# A minibinder against a histidine phosphatase family protein

The target was a histidine phosphatase family protein from Gammaproteobacteria.

Target sequence: MGSKQRVLYLVRHAKSSWKDPSLADRNRPLNDRGARNAPDMGRRLAAHGHVPGLIVTSPAKRALMTARAIAGELGIAEADIVVEDDLYFHGSLGMLRVLEQVDDRHGKVMIVGHNPTITHVLNDLADTGIHNMVTCAVAIVGLDMDSWSEVGETFGDLLGYGFPKGREDFSLKG

Starting binder: MDLIDELLSLLPIELSEETREYLRKKAREFADQQIKELGITEEEFFEIMAKGEDEELEDNFRDDMGEQRPYFENRQKEKQ

Structure prediction before any mutation:
């Protein structure tokens, strides 16, 4: 009885705006480039068959806007985007807590979050060679585990990596 | 003002002394990584940033430092 391969999509939110310094960090939105890059990344995910069953996002406005844009291109209803406070600067343990509690009916899950935590978690889960996830990058991780409750004890494989200026949509070859 | 402090001035955020010291280290790391990845000299990197010649690089810096700050500050609160 082998473990089932689950797929985790780690997404750093798209480029954000610094035009209004009076906004609390949680309320900073995407800038114009981020607003274009997020739906473009969603279209590229769709074109390569990367459609998660669940999207979980930080409550930060920039993360939620990124999640909504990607969901729109993937045909995922906004009502099916889950917001989790533990994704908002609560470190790797916060992100792992979120993942460990995901319903096991979901074989493919997307997390929209923040650096440095999202890069740290990526490299805790796989040997990637990725030093820093850029905004709107998507890392795709394969995890051989029976339950999301095992994620903190599972080491997997980087299946793909893509980012706005990348020409090789999720390909690992240079 | 040194070159790293000039980079940090791109953030429109008031920084405590403790947070500034943390971010100085992170800004140096950002600069070193960009110098390596772009194949430019240190002088070229700081000139690009000072003149605003690469809007994307400037935006990347703001987003990276802007996320390092709350990460650091929340970690400090959790230690108290």

None of these binders was made or assayed, and all structures and effects on binding are computed predictions.

## Around target W18 and K165

Trial 1. Given R62E, the model expected greatly diminished binding relative to the starting design, which remained the incumbent. Binder R62, in helix 4, had rested against target W18, and the variant had no reliable bound structure. Arginine can lie along an indole ring, which a shorter, negatively charged glutamate probably could not do as well.

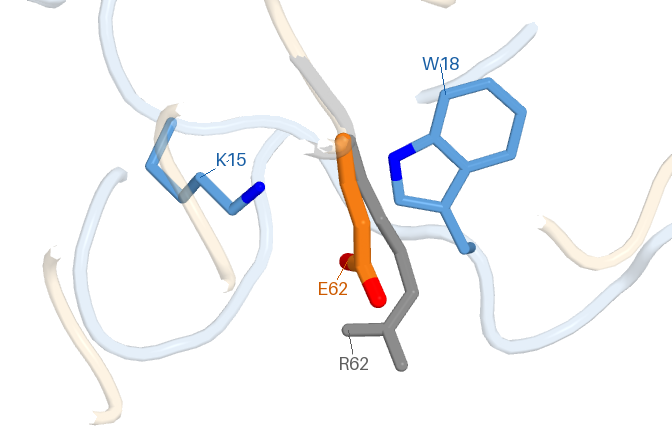
R62E beside target K15 and W18, with the old side chain in gray, the new one in orange and target residues in blue. Each close-up shows one of several predicted models, with close polar atoms joined by dashes; the text goes by what most predictions agree on, which may be fewer bonds.

Trial 2. The change was D63W/E78D, and the predicted hold on the target was far looser. Both positions lay in helix 4. Binder D63 had hydrogen-bonded to target S16 and W18, and through its backbone to R12, while touching T135. Binder E78 had only grazed target H90. The variant could not be placed with confidence. Forcing tryptophan into a small polar site seems the likelier cause, though neither substitution was tried alone.

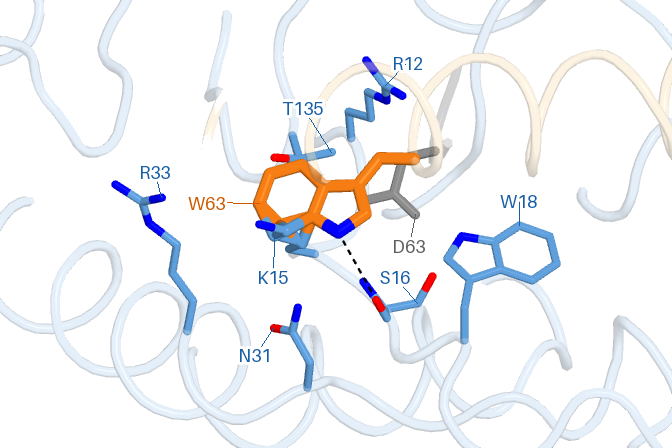
D63W among target R12, K15, S16, W18, N31, R33 and T135.

Trial 3. Variant E56K/G66A was modelled as a severely compromised binder. In helix 4, binder E56 had formed a salt bridge with target K165, and G66 had brushed target W18 and D25. No dependable complex emerged. The new lysine may have been repelled by K165, or the alanine methyl may have crowded a close approach, but the trial could not separate these effects.

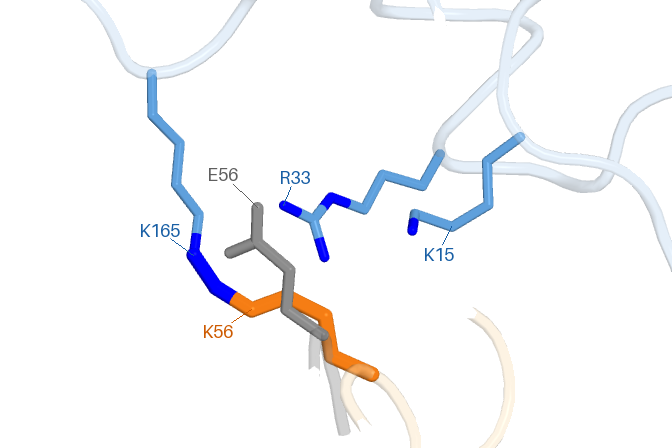
E56K near target K15, R33 and K165.

## The target's H13 pocket and its surroundings

Trial 4. Judged against the incumbent, E67L/Y71V conferred greatly diminished predicted binding. From helix 4, binder E67 had made salt bridges with target R12 and R62, and hydrogen bonds with H13, H114 and the backbone of N115. Binder Y71, a turn further on, had lain against target F89 and P116. The variant had no convincing placement. Leucine offered no charge to a pocket suited to an anion, and valine offered less surface than tyrosine, so either could have contributed.

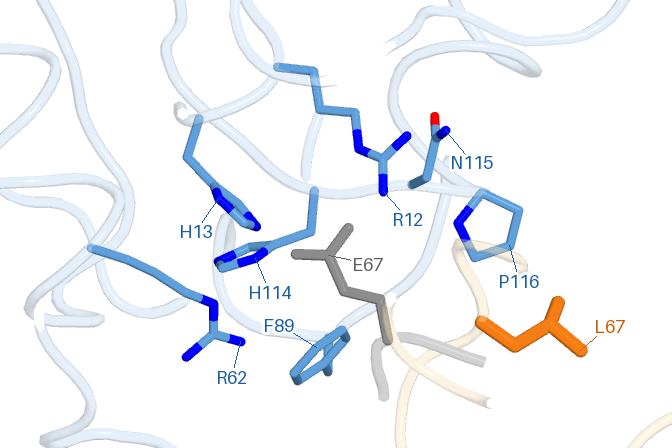
E67L with target R12, H13, R62, F89, H114, N115 and P116.

Trial 5. D59E/N60Y sharply lowered this binder's predicted affinity. In helix 4, position 59 traded contact with target K15 for a salt bridge with target R33, and position 60 moved its hydrogen bond from target K15 to N132. Binder D63 also lost its hydrogen bonds to target S16 and W18, and binder D64 its salt bridge with target R12. The pair, perhaps through the bulk of tyrosine, appeared to unsettle the next turn of the helix.

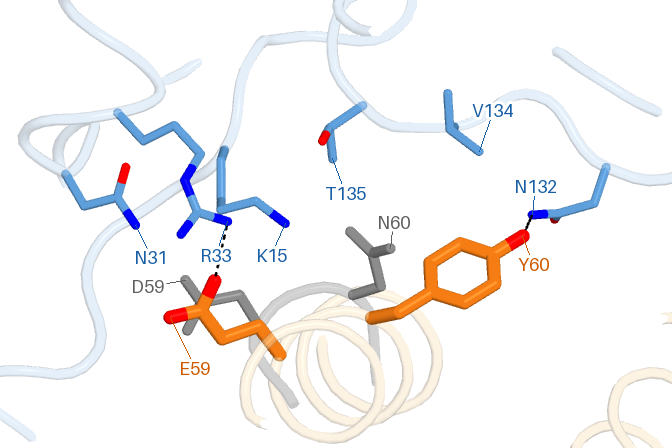
D59E/N60Y with target K15, N31, R33, N132, V134 and T135.

Trial 6. Versus the incumbent, K36E/E67D was predicted to bind about equally well, and it was not kept. Binder position 36, in helix 2, had no lasting target contact before or after. D67 preserved the salt bridges with target R12 and R62 and the hydrogen bonds to H13 and the N115 backbone. It lost contact with target H114, and binder D63 lost its hydrogen bond to target W18. Keeping a carboxylate in the pocket apparently mattered more than its exact reach.

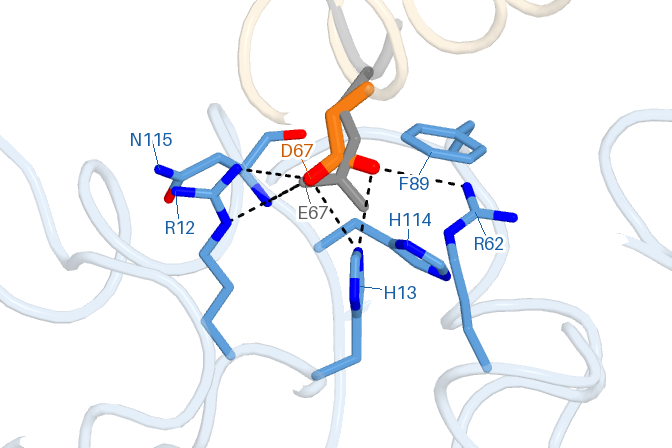
E67D with target R12, H13, R62, F89, H114 and N115.

Trial 7. Given E56S/E67Q, the model expected much weaker binding. The pair removed the charges that had faced target K165 and the pocket arginines, and the bound arrangement became uncertain. Glutamine has nearly the shape of glutamate but cannot form salt bridges, so the result fitted a need for charge at binder position 67, although E56S may have shared the blame.

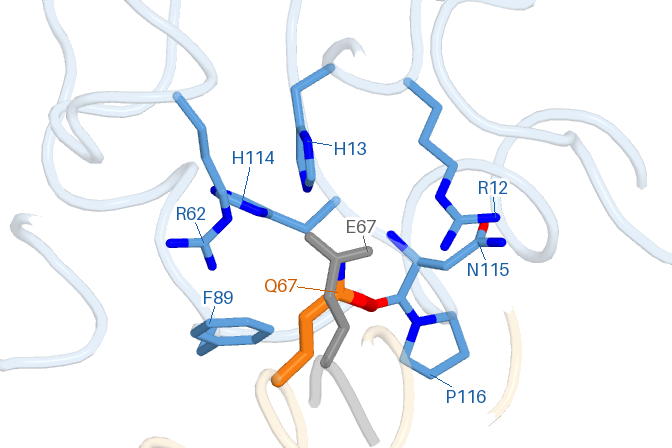
E67Q with target R12, H13, R62, F89, H114, N115 and P116.

Trial 8. The change was E67I alone, and the computed grip on the target was far looser. No trustworthy complex was found, showing that a substitution at this position was enough to undo the modelled interface. Isoleucine presumably left the target's arginines and histidines without a polar partner.

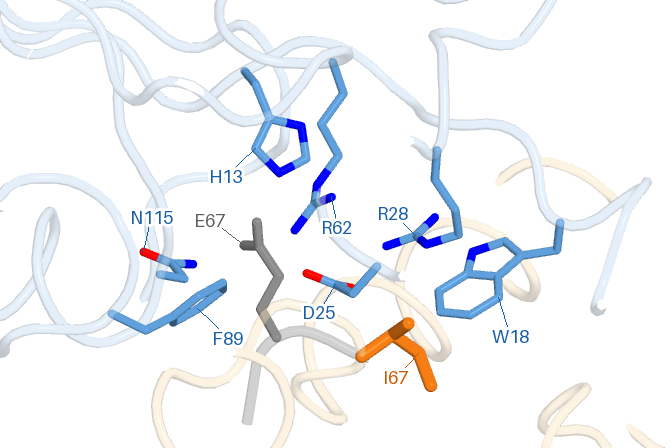
E67I, laid onto the earlier design's pose, with target H13, W18, D25, R28, R62, F89 and N115.

Trial 9. Variant Q33E behaved in the model as roughly equivalent to the incumbent and was not carried forward. Binder Q33, in helix 2, had made no persistent contact, and E33 only skimmed target N132. So marginal a contact probably gave the added charge little to do.

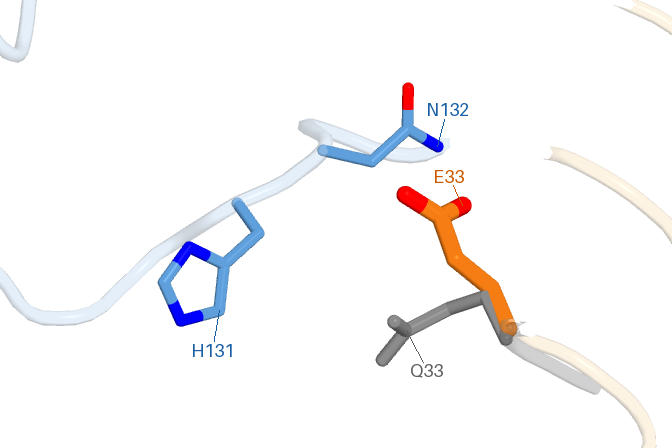
Q33E near target H131 and N132.

Trial 10. Judged against the incumbent, D64R conferred diminished predicted binding. Binder D64, in helix 4, had paired with target R12, whereas arginine scarcely met R12 and N132. Binder D63 lost its contacts with target S16, W18 and T135, and a new hydrogen bond from binder N74 to the target's Y88 backbone did not compensate. A positive charge beside R12 plausibly displaced this part of the helix.

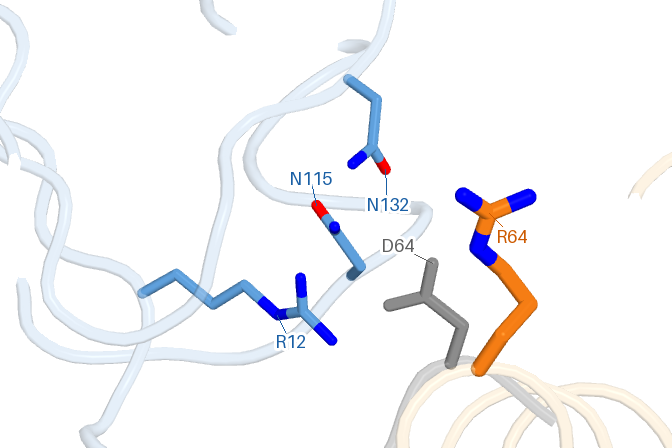
D64R with target R12, N115 and N132.

Trial 11. E67F steeply lowered predicted affinity, leaving the starting design as the incumbent. The model could not settle on a bound structure. Although binder E67 had packed against the rings of target H13, F89 and H114, an aromatic side chain seemed unable to replace its salt bridges and hydrogen bonds.

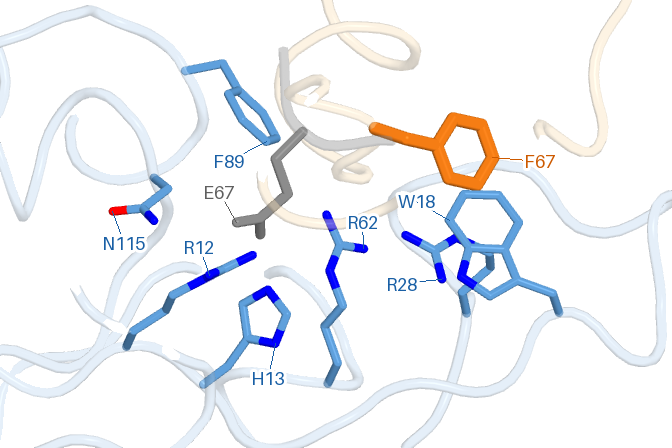
E67F, laid onto the earlier design's pose, with target R12, H13, W18, R28, R62, F89 and N115.

## Around target K15 and R33

Trial 12. Versus the incumbent, N60E was predicted to bind better, and it became the new incumbent. Binder N60 had simply hydrogen-bonded to target K15. E60 formed salt bridges with target R12 and K15, nestled against V134 and T135, and hydrogen-bonded to the side chain and backbone of T135. Binder E56 also gained packing against target R33, and binder D63 a salt bridge with target R28. Glutamate seemed to supply both the length and the charge this basic site could use.

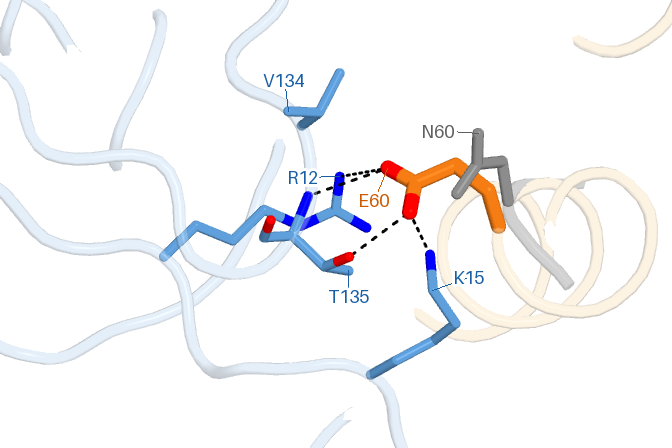
N60E with target R12, K15, V134 and T135.

Trial 13. Given D59E on top of N60E, the model expected improved binding, and the substitution was kept. In the incumbent, binder D59 had touched target K15, hydrogen-bonded to N31 and formed a salt bridge with target R33. E59 retained the K15 and R33 contacts but lost N31, while binder E56 gained packing and a salt bridge with K15. The benefit may therefore have been indirect. The same substitution had fared badly alongside N60Y, suggesting that the trouble in trial 5 lay with tyrosine or with the combination.

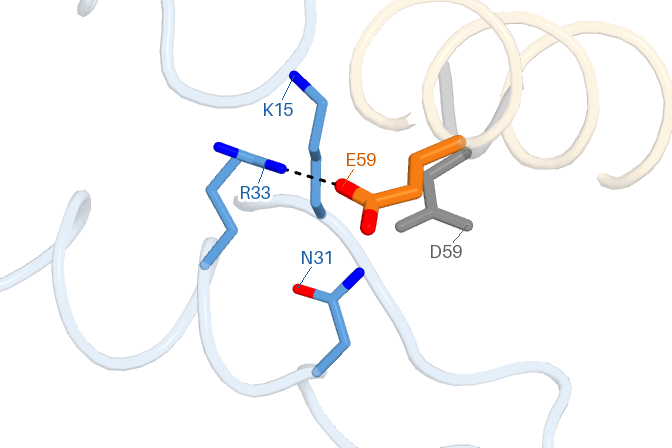
D59E with target K15, N31 and R33.

Trial 14. The change was E56Q, and the predicted hold was neither appreciably tighter nor looser, so E56 stayed. Glutamine gave up salt bridges with target K15, R33 and K165, keeping only packing against R33. Neighbouring binder E55 picked up a salt bridge with target R33, which may have offset the loss. Salt bridges open to water also often contribute less than their appearance suggests.

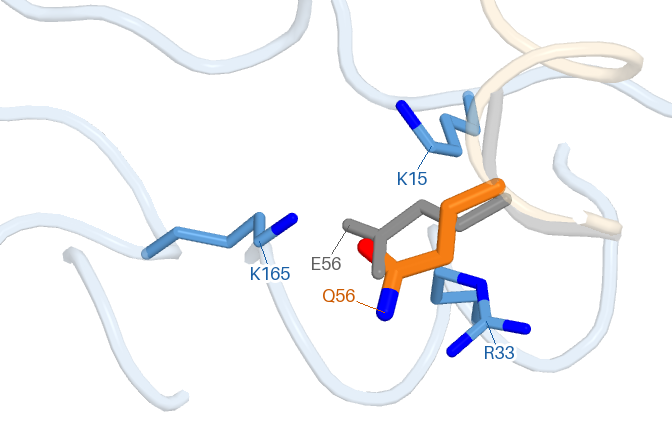
E56Q with target K15, R33 and K165.

## Around target F89 and N132

Trial 15. Variant Y71T behaved as a compromised binder in the prediction and was dropped. Binder Y71 had spanned target F89 and P116, but threonine reached only P116. Binder Q68 also lost contact with P116, and binder D63 its hydrogen bond to target W18. The large ring probably covered this nonpolar surface better than a short, branched side chain could.

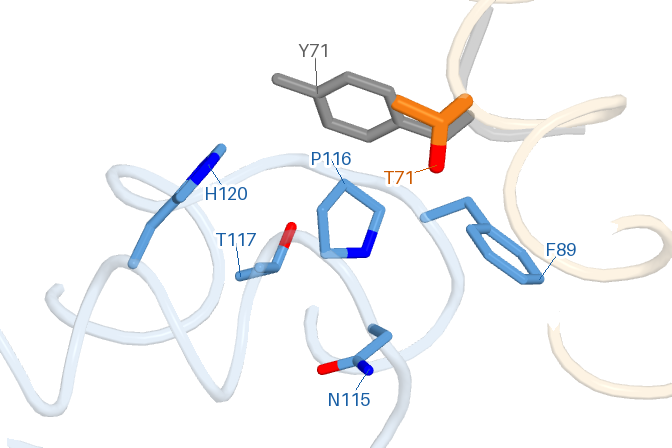
Y71T with target F89, N115, P116, T117 and H120.

Trial 16. Judged against the incumbent, Q33R/P70V conferred improved predicted binding, and both substitutions were kept. Binder R33 reached from helix 2 to lie against target N132, where glutamine had made no stable contact. In helix 4, V70 kept proline's contact with target F89 and added target D25. Binder E59 also gained a hydrogen bond to target N31. Added packing may have helped, as may restoring a backbone NH to the helix, but neither substitution could be credited alone.

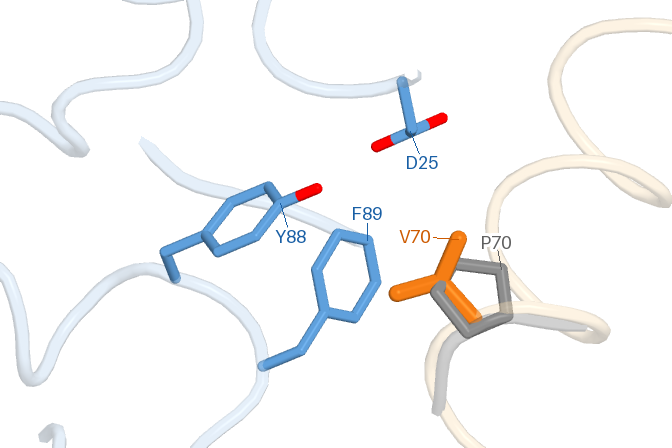
P70V with target D25, Y88 and F89.

## The whole interface

The best design carried Q33R/D59E/N60E/P70V and was predicted to bind far better than the start, with a confidently modelled interface.

Final binder: MDLIDELLSLLPIELSEETREYLRKKAREFADRQIKELGITEEEFFEIMAKGEDEELEEEFRDDMGEQRVYFENRQKEKQ

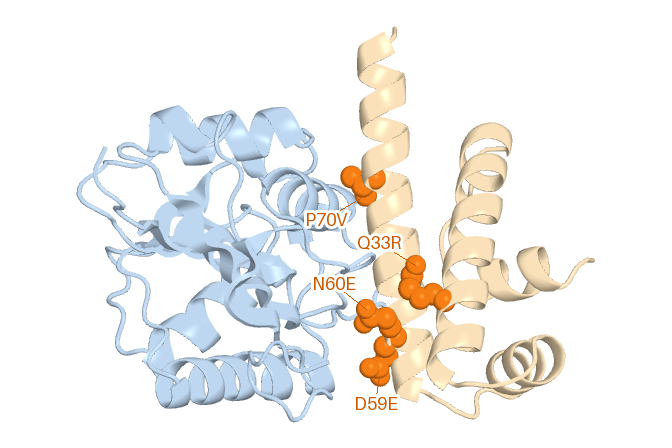
The final complex, with the target in pale blue, the binder in pale orange and the Q33R/D59E/N60E/P70V side chains as orange spheres.

The predictions favored an acidic face on binder helix 4, set against the target's basic residues. Position 67 needed a carboxylate in the pocket lined by target R12 and H13, and aspartate appeared to serve about as well as glutamate. Glutamate was preferred at binder position 60, linking target R12, K15 and T135, and then at 59, facing target R33. Binder D63 and D64 completed this polar network, while position 56 tolerated neutral glutamine once E59 and E60 were present.

Around those charges, the predictions favored packing by binder R62 against target W18 and by binder Y71 across target F89 and P116, with binder R33 and V70 supported only as a pair. They argued against hydrophobic residues at binder position 67, arginine at 64 and a small side chain at 71. Glutamine at 67, lysine at 56 and bulky aromatics at 60 or 63 were also suspect, though seen only in paired substitutions. Added negative charge was favored where it met a basic partner, and strongly disfavored at binder position 62, beside the target's tryptophan.